# Reading a nanobody's interface with a RelE/ParE-family toxin

Target, a type II toxin-antitoxin system toxin from *Fangia hongkongensis*: MIKTFKHKGLKQLWEHGVSRGVQQKHVEKLLSILTALDNISNEQEILTLFYRLRPHQLHGKRNSWALDVNGNWRLTFELIDGDVYIVDYRDYH

Starting nanobody: QVQLQESGGGLVQAGGSLRLSCTTSGLFFFRYILSWFRQAPGEEREFVGAILNVFGLTDYADSVKGRFTISRDNAKNTFYLQMNSLKTEDTAVYYCAANRRLKSVRKPKDGYWGQGTQVTVSS

The two are predicted to dock like this:
């Protein structure tokens, strides 16, 4: 399950359906990704559910993952004991 | 406001094809796992298939594998059940469903259901 967010706008989108804090054109894809993240419990499910987003672990950070979502935009999170933490969404220009 | 609306049911001869549609409004389409179920008279509702993510990963009941295909049109907030090589045993009321948990997609206790559409396959 998703437990925490770093990105405030994404938290509002997920918890309350308020899209003001994210670009409107990203809303549908972000909601679908968050729905899948809320359902994972292990690393194999990351690879299975997000294979088109080039899932990869971040160097020097245990349990940290990145997804390539749109152009330079990446969604990052930590998977710890089947729960998802510190969900963030940033443009890596 | 969450509403699931099925369409496309009807009468078809065995060996024929039919496409069902399920449409919803707003962002609901993207927040839930979407699936098809069916119920024949006197039987329990059974799982037909589900679309598990936005990228088109699917899961099917063994009885329909190779004959039925689920797809989605994100621009129309619609997902489809394409039924080919229909058999008389496919006769049922078909329901679309939405639920939050992947692990319960085949036997949901909670969730949202459409009103159903009748499919009748004649010999």
């Amino acid at each position: 399950m998703i437990k925490t967010f770093k990105h405030k706008g994404l938290k509002q989108l997920w918890e309350h359906g308020v899209s003001r804090g994210v670009q409107q054109k990203h809303v549908e894809k972000l909601l679908s990704i968050l729905t899948a993240l809320d359902n994972i419990s292990n690393e194999q499910e990351i690879l299975t559910l997000f294979y088109r987003l080039r899932p990869h672990q971040l160097h020097g950070k245990r349990n940290s993952w990145a997804l390539d979502v749109n152009g330079n935009w990446r969604l990052t999170f930590e998977l710890i004991d089947g729960d998802v933490y510190i969900v963030d969404y940033r443009d890596y220009h | 406001q969450v509403q699931l609306q099925e369409s496309g049911g009807g009468l078809v001869q065995a060996g024929g094809s039919l496409r069902l549609s399920c449409t919803t409004s707003g962002l609901f389409f993207f927040r839930y796992i979407l699936s098809w179920f069916r119920q024949a008279p006197g039987e329990e509702r059974e799982f037909v298939g589900a679309i598990l993510n936005v990228f088109g990963l699917t899961d099917y009941a063994d009885s329909v594998k190779g004959r039925f295909t689920i797809s989605r049109d994100n621009a129309k907030n619609t997902f489809y059940l394409q039924m080919n090589s229909l058999k008389t045993e496919d006769t049922a009321v078909y329901y679309c469903a939405a639920n939050r948990r992947l692990k319960s997609v085949r036997k949901p206790k909670d969730g949202y259901w459409g009103q159903g559409t009748q499919v009748t396959v004649s010999s």

Residues are numbered sequentially along each chain as shown, not by an antibody scheme. Structures and outcomes alike are computed: each result is a predicted shift in binding, and nothing here was measured at the bench.

The modelled site on the toxin is mostly helical. Its greasy patch includes Leu31, Ile33, Ala36, Leu49 and Phe50, with acidic Asp38 and Glu45 nearby. In the starting nanobody, CDR1 used Phe30 and Arg31 around toxin Leu31, Thr35 and Trp14. CDR2 placed Val54 and Phe55 against Ser32, Lys29 and Leu53. In CDR3, Arg101 paired with Asp38, while Arg100 and Leu102 made backbone hydrogen bonds to Asn39.

Each variant below was built on the template, meaning the best design so far.

## 1. Arg31 to Lys, Leu52 to Phe, Asn53 to Pro

The Arg31 side chain hydrogen-bonded to the backbone of toxin Trp14 and lay against toxin Leu31. Leu52 had no steady contact, and Asn53 only grazed Leu49. The combination was disfavored by the calculation, so the template stayed. The model gave no dependable placement for the new side chains, so contacts cannot explain the result, particularly as Lys31 keeps arginine's positive charge.

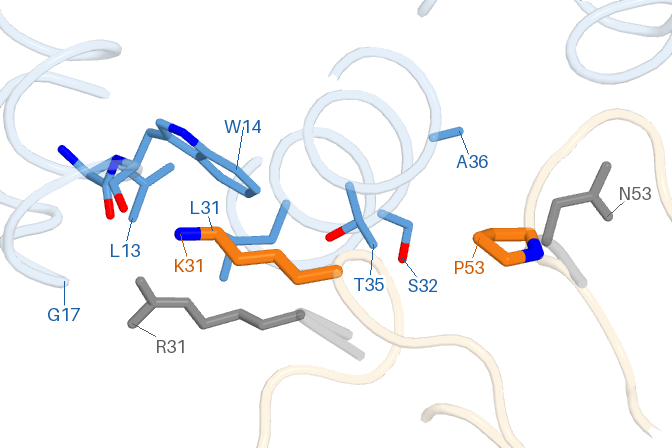
Binder edits Arg31 to Lys and Asn53 to Pro near toxin Trp14, Leu31 and Thr35, with old side chains gray, new ones orange and toxin residues blue. These views use one predicted model apiece and draw its polar contacts as dashes; the discussion ignores those that don't recur across predictions.

## 2. Arg31 to His, Tyr32 to His, Val54 to Tyr

Arg31 held the Trp14 backbone, Tyr32 lightly touched toxin Thr35, and Val54 sat on Ser32. The calculation strongly disfavored this variant, and the template was kept. No reliable pose emerged. One plausible factor is that histidine is shorter than arginine and less dependably charged, which could weaken the hold near Trp14.

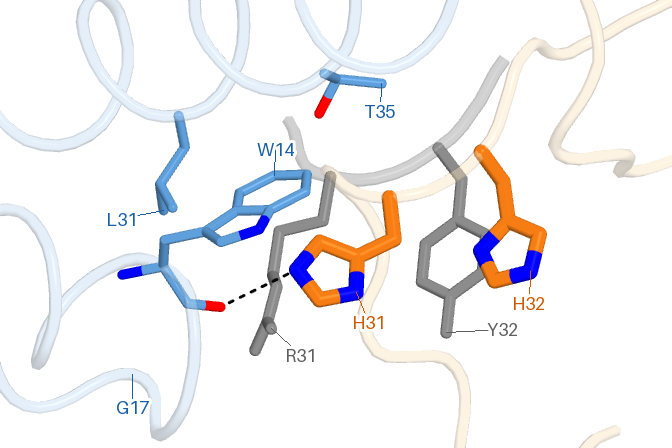
Binder edits Arg31 to His and Tyr32 to His, beside toxin Trp14, Leu31 and Thr35.

## 3. Tyr32 to Asn, Ile33 to Tyr, Lys103 to Tyr

All three original residues were peripheral: Tyr32 brushed Thr35, Ile33 brushed Asn39, and Lys103 brushed Ser41, all on the toxin. Even so, the variant was disfavored, leaving the template unchanged. The new contacts could not be placed with confidence. Tyrosine is bulkier than isoleucine, so crowding at position 33 is possible, but unproven.

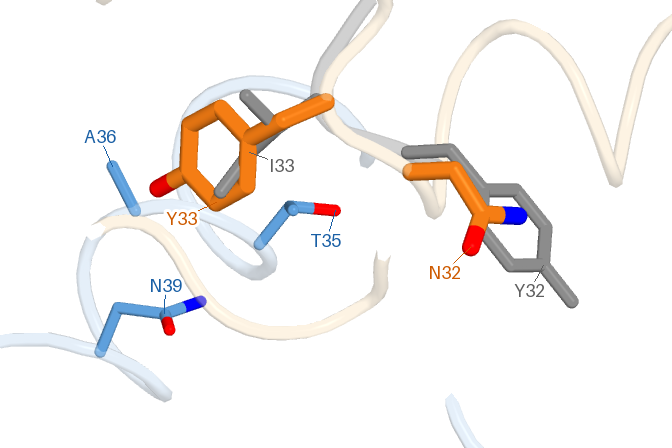
Binder edits Ile33 to Tyr and Tyr32 to Asn, near toxin Thr35, Ala36 and Asn39.

## 4. Arg100 to Lys, Arg101 to Thr, Leu102 to Glu

These edits rewrote the CDR3 tip. Arg101 formed a salt bridge with toxin Asp38 and also bonded to its backbone; Leu102 packed on Asn39. Strongly disfavored by the calculation, the variant was dropped. Its pose was unreliable, but the chemistry suggests a cause: threonine cannot supply the positive charge that faced Asp38, and Glu102 adds a negative one nearby.

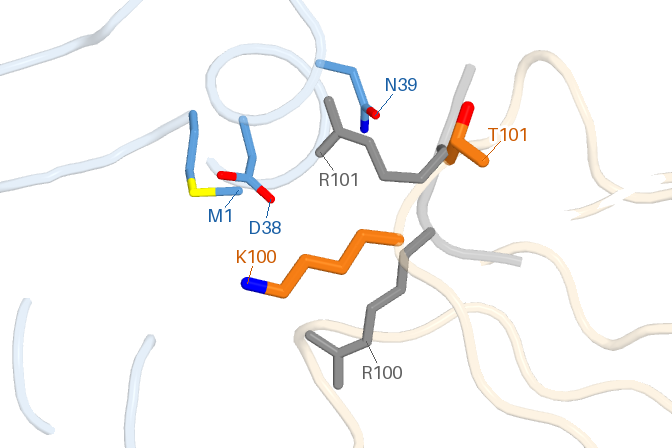
Binder edits Arg101 to Thr and Arg100 to Lys, facing toxin Met1, Asp38 and Asn39.

## 5. Phe30 to Tyr, Arg31 to Lys, Arg101 to Tyr

Phe30 packed on toxin Glu28 and Leu31, Arg31 held the Trp14 backbone, and Arg101 bridged to Asp38. The calculation disfavored the trio, and the template stood. Without a trustworthy pose, the blame cannot be divided, though tyrosine at 101 would be expected to forfeit the charge pairing with Asp38.

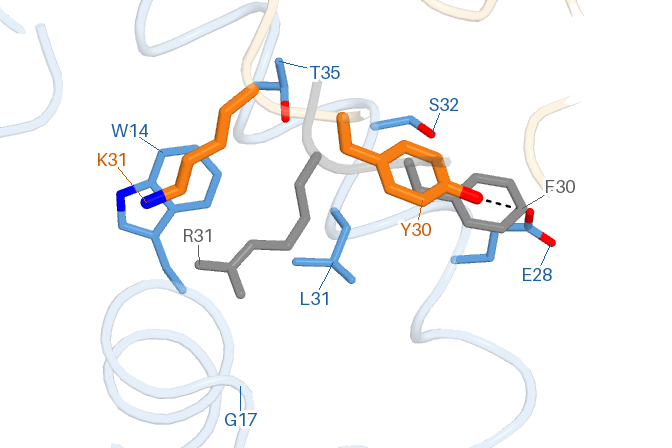
Binder edits Phe30 to Tyr and Arg31 to Lys, around toxin Trp14, Glu28, Leu31 and Thr35.

## 6. Phe30 to Ser, Arg31 to Thr, Lys103 to Arg

Phe30 and Arg31 both leaned on toxin Leu31, while Lys103 only skimmed Ser41. This variant was disfavored by a wide margin and not carried forward. The new arrangement was too uncertain to read. Serine and threonine are both small and uncharged, so CDR1 probably lost greasy surface at 30 and charge at 31.

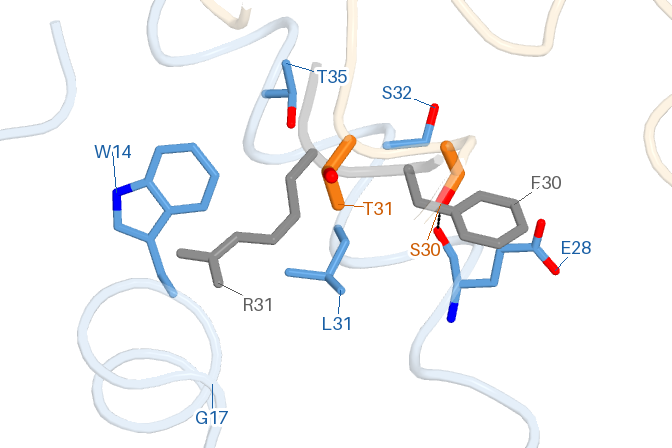
Binder edits Phe30 to Ser and Arg31 to Thr, near toxin Trp14, Glu28, Leu31 and Thr35.

## 7. Phe30 to Tyr, Ile33 to Met, Leu102 to Ala

Phe30 covered toxin Glu28 and Leu31, Ile33 grazed Asn39, and Leu102 packed on Asn39. The outcome was disfavored, and the template remained. The edited residues had no settled modelled positions. Alanine's smaller side chain may have given up the Asn39 packing, but the other edits could equally matter.

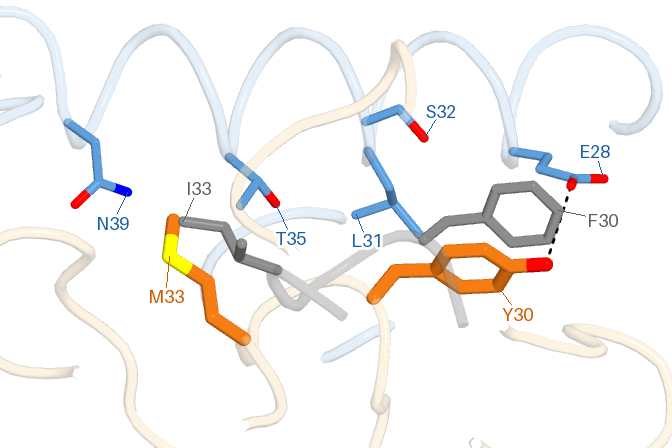
Binder edits Phe30 to Tyr and Ile33 to Met, near toxin Glu28, Leu31, Thr35 and Asn39.

## 8. Arg31 to Lys, Asn53 to Pro, Val54 to Trp

Arg31 held the Trp14 backbone, Asn53 barely met Leu49, and Val54 touched only Ser32. Here the calculation strongly favored the variant, which became the new template. Lys31 kept the side-chain bond to the Trp14 backbone, Pro53 packed on Thr35, and Trp54 spread over Ser32, Thr35, Ala36, Asn39 and Leu49. Tryptophan's large aromatic surface is a likely contributor, though the three edits were not separated.

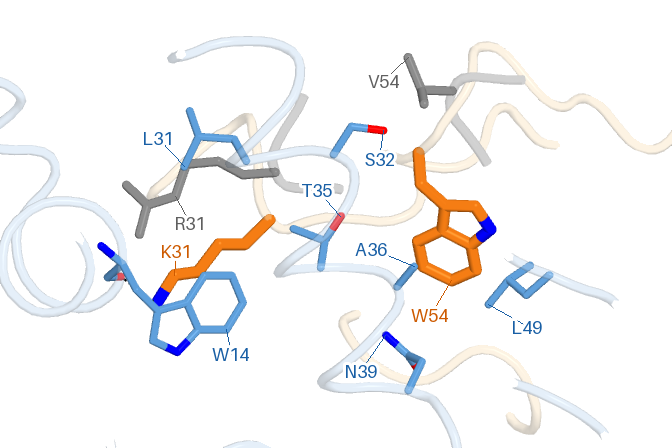
Binder edits Arg31 to Lys and Val54 to Trp, over toxin Trp14, Ser32, Thr35, Ala36, Asn39 and Leu49.

## 9. Phe28 to His, Lys31 to Leu, Phe55 to Ser

In the new template, Phe28 packed on toxin His16, Lys31 bonded to the Trp14 backbone, and Phe55 packed on Ser32, Ile33 and Phe50. The calculation strongly disfavored replacing them, so the template held. No firm pose resulted. Serine offers far less greasy surface than phenylalanine, a reasonable suspect at 55.

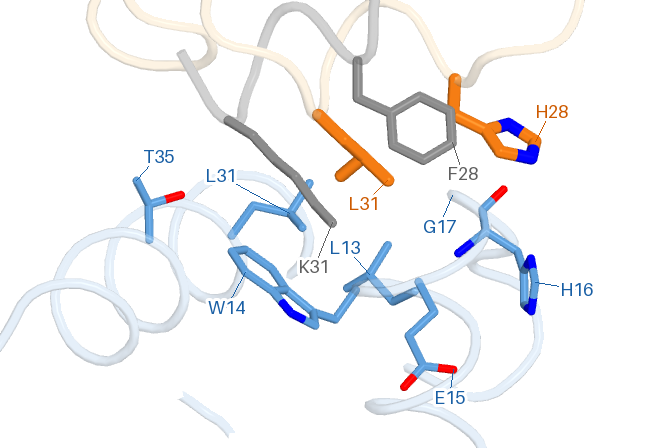
Binder edits Lys31 to Leu and Phe28 to His, near toxin Trp14, His16, Gly17 and Leu31.

## 10. Phe28 to Asn, Phe55 to Tyr, Arg101 to Phe

Phe28 rested on His16, Phe55 on Ile33 and Phe50, and Arg101 paired with Asp38. This variant too was strongly disfavored, and the template carried on. The modelled contacts were unreliable. Phe101 has no charge to offer Asp38, which probably hurt, but the share owed to Tyr55 is unknown.

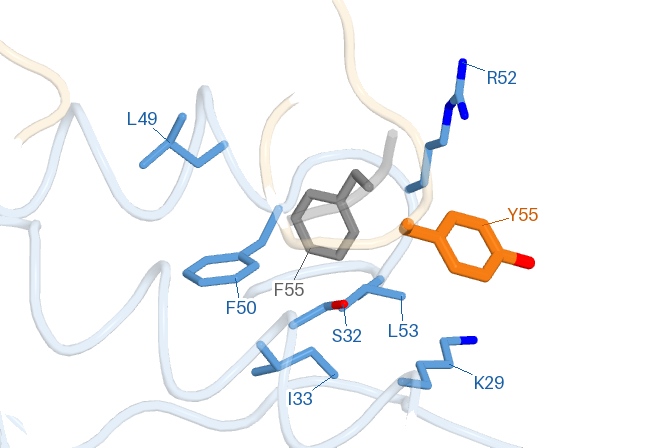
Binder edit Phe55 to Tyr, near toxin Ser32, Ile33, Leu49 and Phe50.

## 11. Phe30 to Trp, Phe55 to Ile, Arg101 to Ala

Phe30 packed on toxin Leu31, Phe55 on Ser32, Ile33 and Phe50, and Arg101 bridged to Asp38. Again the result was heavily disfavored, with no change of template. The model did not settle on a pose. Alanine removes both the length and the charge of Arg101, the likeliest single loss.

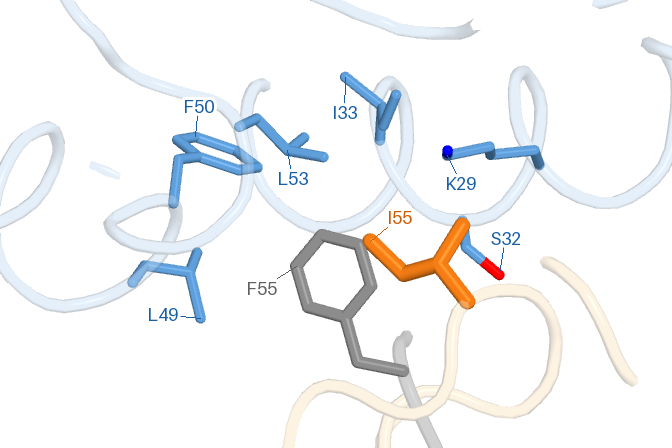
Binder edit Phe55 to Ile, near toxin Ser32, Ile33, Leu49 and Phe50.

## 12. Leu102 to Arg, Pro108 to Glu, Gly111 to Gln

Leu102 made a backbone hydrogen bond to toxin Asn39; Pro108 and Gly111 had no steady toxin contact. The calculation favored this variant, which replaced the template. Arg102 kept that backbone bond and added a salt bridge to Glu45. Opposite charges offer a sensible explanation. Glu108 and Gln111 still touched nothing steadily, so any role they played is not visible in the contacts.

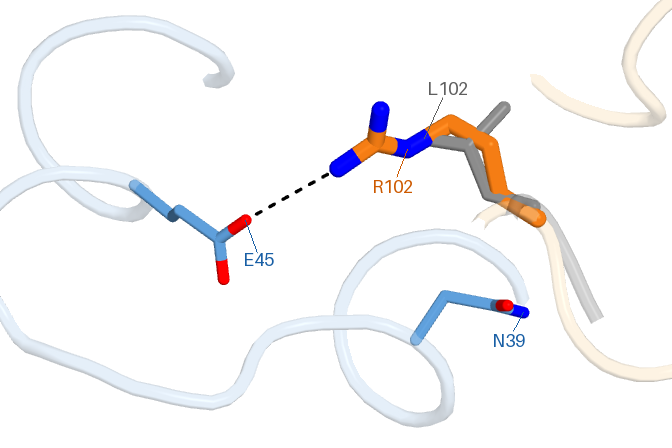
Binder edit Leu102 to Arg, facing toxin Asn39 and Glu45.

## 13. Phe30 to Tyr, Phe55 to Trp, Arg101 to Glu

Phe30 packed on Leu31, Phe55 on Ile33, Leu49 and Phe50, and Arg101 on Met1 while pairing with Asp38. Strongly disfavored, the variant left the template in place. Tyr30 still met Leu31, and Trp55 kept much of its surroundings. Glu101, however, only grazed Asn39; its negative charge would be expected to repel Asp38.

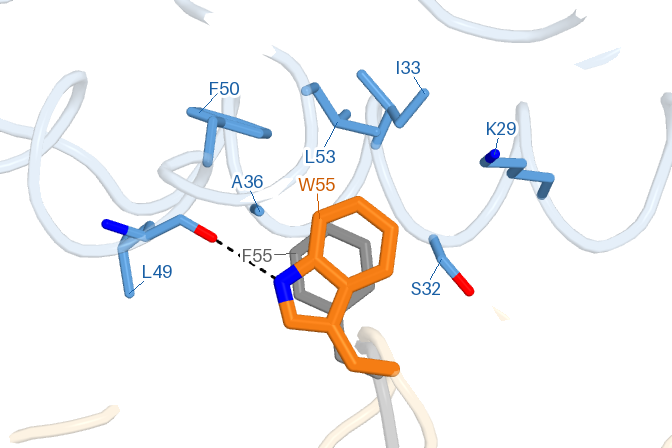
Binder edit Phe55 to Trp, near toxin Ser32, Ile33, Leu49 and Phe50.

## 14. Phe28 to Lys, Pro53 to Ser, Arg102 to Leu

Phe28 packed on His16 and Gly17, Pro53 on Thr35, and Arg102 bridged to Glu45. The calculation came out strongly against the variant, and the template survived. Lys28 bonded to the Glu15 backbone instead, Ser53 moved to Ser32, and Trp54 lost Thr35, Ala36 and Asn39. Uncharged Leu102 could not keep the Glu45 bridge, one probable cost among several.

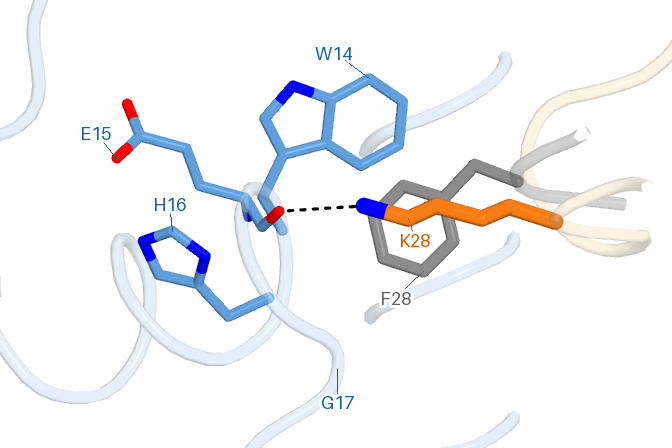
Binder edit Phe28 to Lys, near toxin Trp14, Glu15, His16 and Gly17.

## 15. Phe28 to Tyr, Pro53 to Ile, Arg101 to Gly

Phe28 covered His16 and Gly17, Pro53 met Thr35, and Arg101 held Asp38. This combination was disfavored by a large margin, so the template persisted. No clear pose was available. Glycine has no side chain to reach Asp38, which may account for much of the drop.

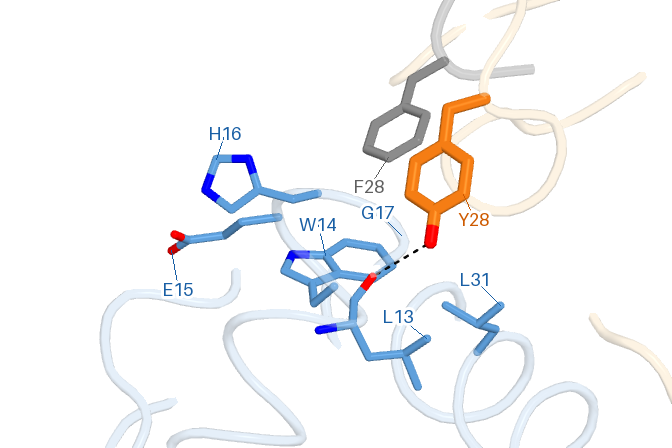
Binder edit Phe28 to Tyr, near toxin Trp14, Glu15, His16 and Gly17.

## 16. Phe30 to Leu, Lys31 to Phe, Arg102 to Glu

Phe30 packed on toxin Leu31, Lys31 bonded to the Trp14 backbone, and Arg102 bridged to Glu45. The variant was strongly disfavored and set aside. Leu30 made only light contacts. Phe31 packed on Trp14 and Leu31 but lost the hydrogen bond, and Glu102 lost its bridge. Like charges at Glu102 and toxin Glu45 are a probable penalty.

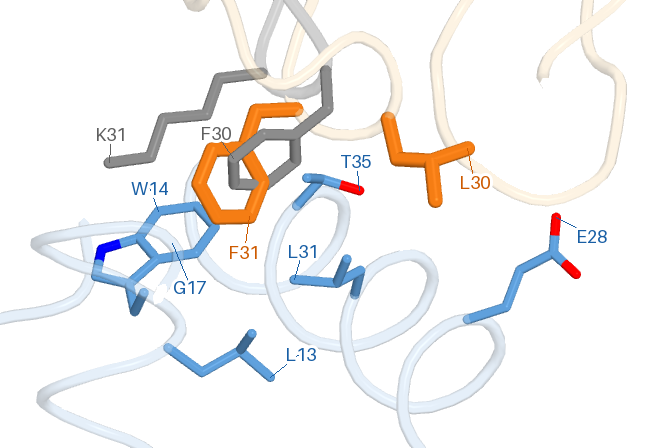
Binder edits Lys31 to Phe and Phe30 to Leu, near toxin Trp14, Glu28, Leu31 and Thr35.

## 17. Phe30 to Tyr, Phe55 to Tyr, Arg101 to Asn

Phe30 packed on Leu31, Phe55 on Ile33, Leu49 and Phe50, and Arg101 held Asp38. The calculation strongly disfavored the set, and the template did not move. The pose was unclear. Asparagine is polar but neutral, so losing the charge pairing with Asp38 is the simplest inference.

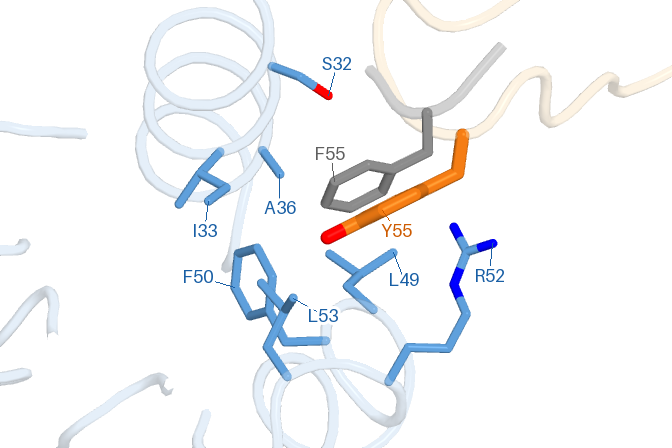
Binder edit Phe55 to Tyr, near toxin Ser32, Ile33, Leu49 and Phe50.

## 18. Pro53 to Ala, Phe55 to His, Arg100 to Lys

Pro53 packed on Thr35, Phe55 on Ile33, Leu49 and Phe50, and Arg100 bridged to Asp38. The variant was strongly disfavored, and the template stayed put. Its contacts could not be resolved. Histidine is more polar than phenylalanine and may suit that greasy pocket less well.

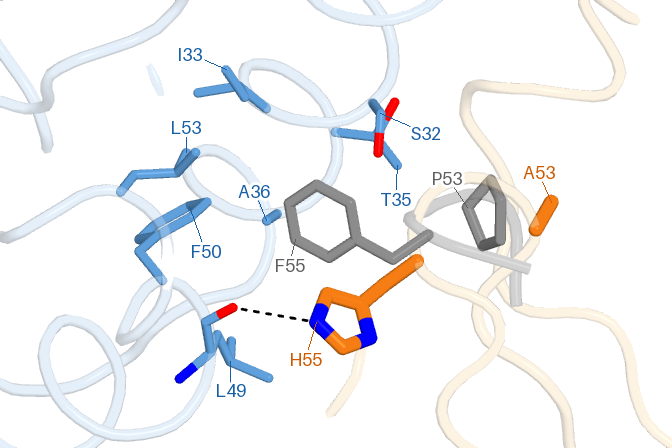
Binder edits Phe55 to His and Pro53 to Ala, near toxin Ile33, Thr35, Leu49 and Phe50.

## The final design

The best design overall is the variant from trial 12, which also carries the edits from trial 8. The calculation strongly favored it over the start.

Final nanobody: QVQLQESGGGLVQAGGSLRLSCTTSGLFFFKYILSWFRQAPGEEREFVGAILPWFGLTDYADSVKGRFTISRDNAKNTFYLQMNSLKTEDTAVYYCAANRRRKSVRKEKDQYWGQGTQVTVSS

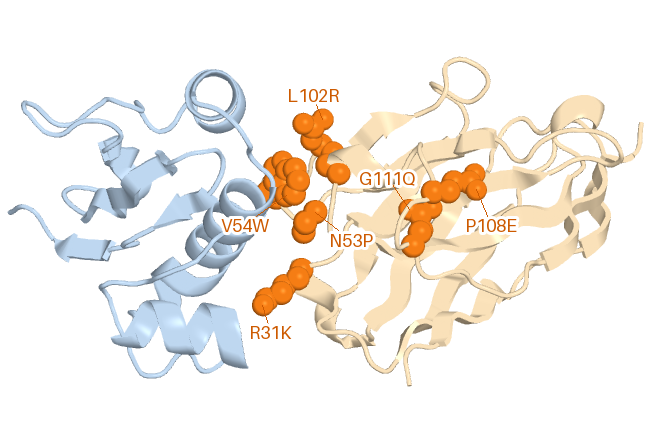
The whole final complex, with the toxin pale blue, the nanobody pale orange and the side chains that differ from the start shown as orange spheres.

## What this target wants from a binder

The predictions favor a broad aromatic surface in CDR2. Trp54 covers toxin Ser32, Thr35, Ala36, Asn39 and Leu49, and Phe55 packs on Ile33, Leu49 and Phe50. Ser, Tyr, Ile, Trp and His at 55 all appeared in disfavored variants, though never alone. Pro53 suits Thr35, but it appeared in both a disfavored and a favored combination.

CDR3 should present positive charge. Arg101 faces Asp38, and every variant that replaced it was disfavored, always alongside other edits. Arg102 answers Glu45; glutamate there is best avoided. Arg100 also pairs with Asp38, and lysine never appeared in its place in a favored variant.

In CDR1, Phe28 and Phe30 supply aromatic packing on His16 and Leu31, and none of their tested replacements was favored. Position 31 wants a side chain that can bond to the Trp14 backbone: Arg and Lys both did so, while variants with His, Thr, Leu or Phe were disfavored. Because edits came in groups, these are leanings of the model, best tested one position at a time.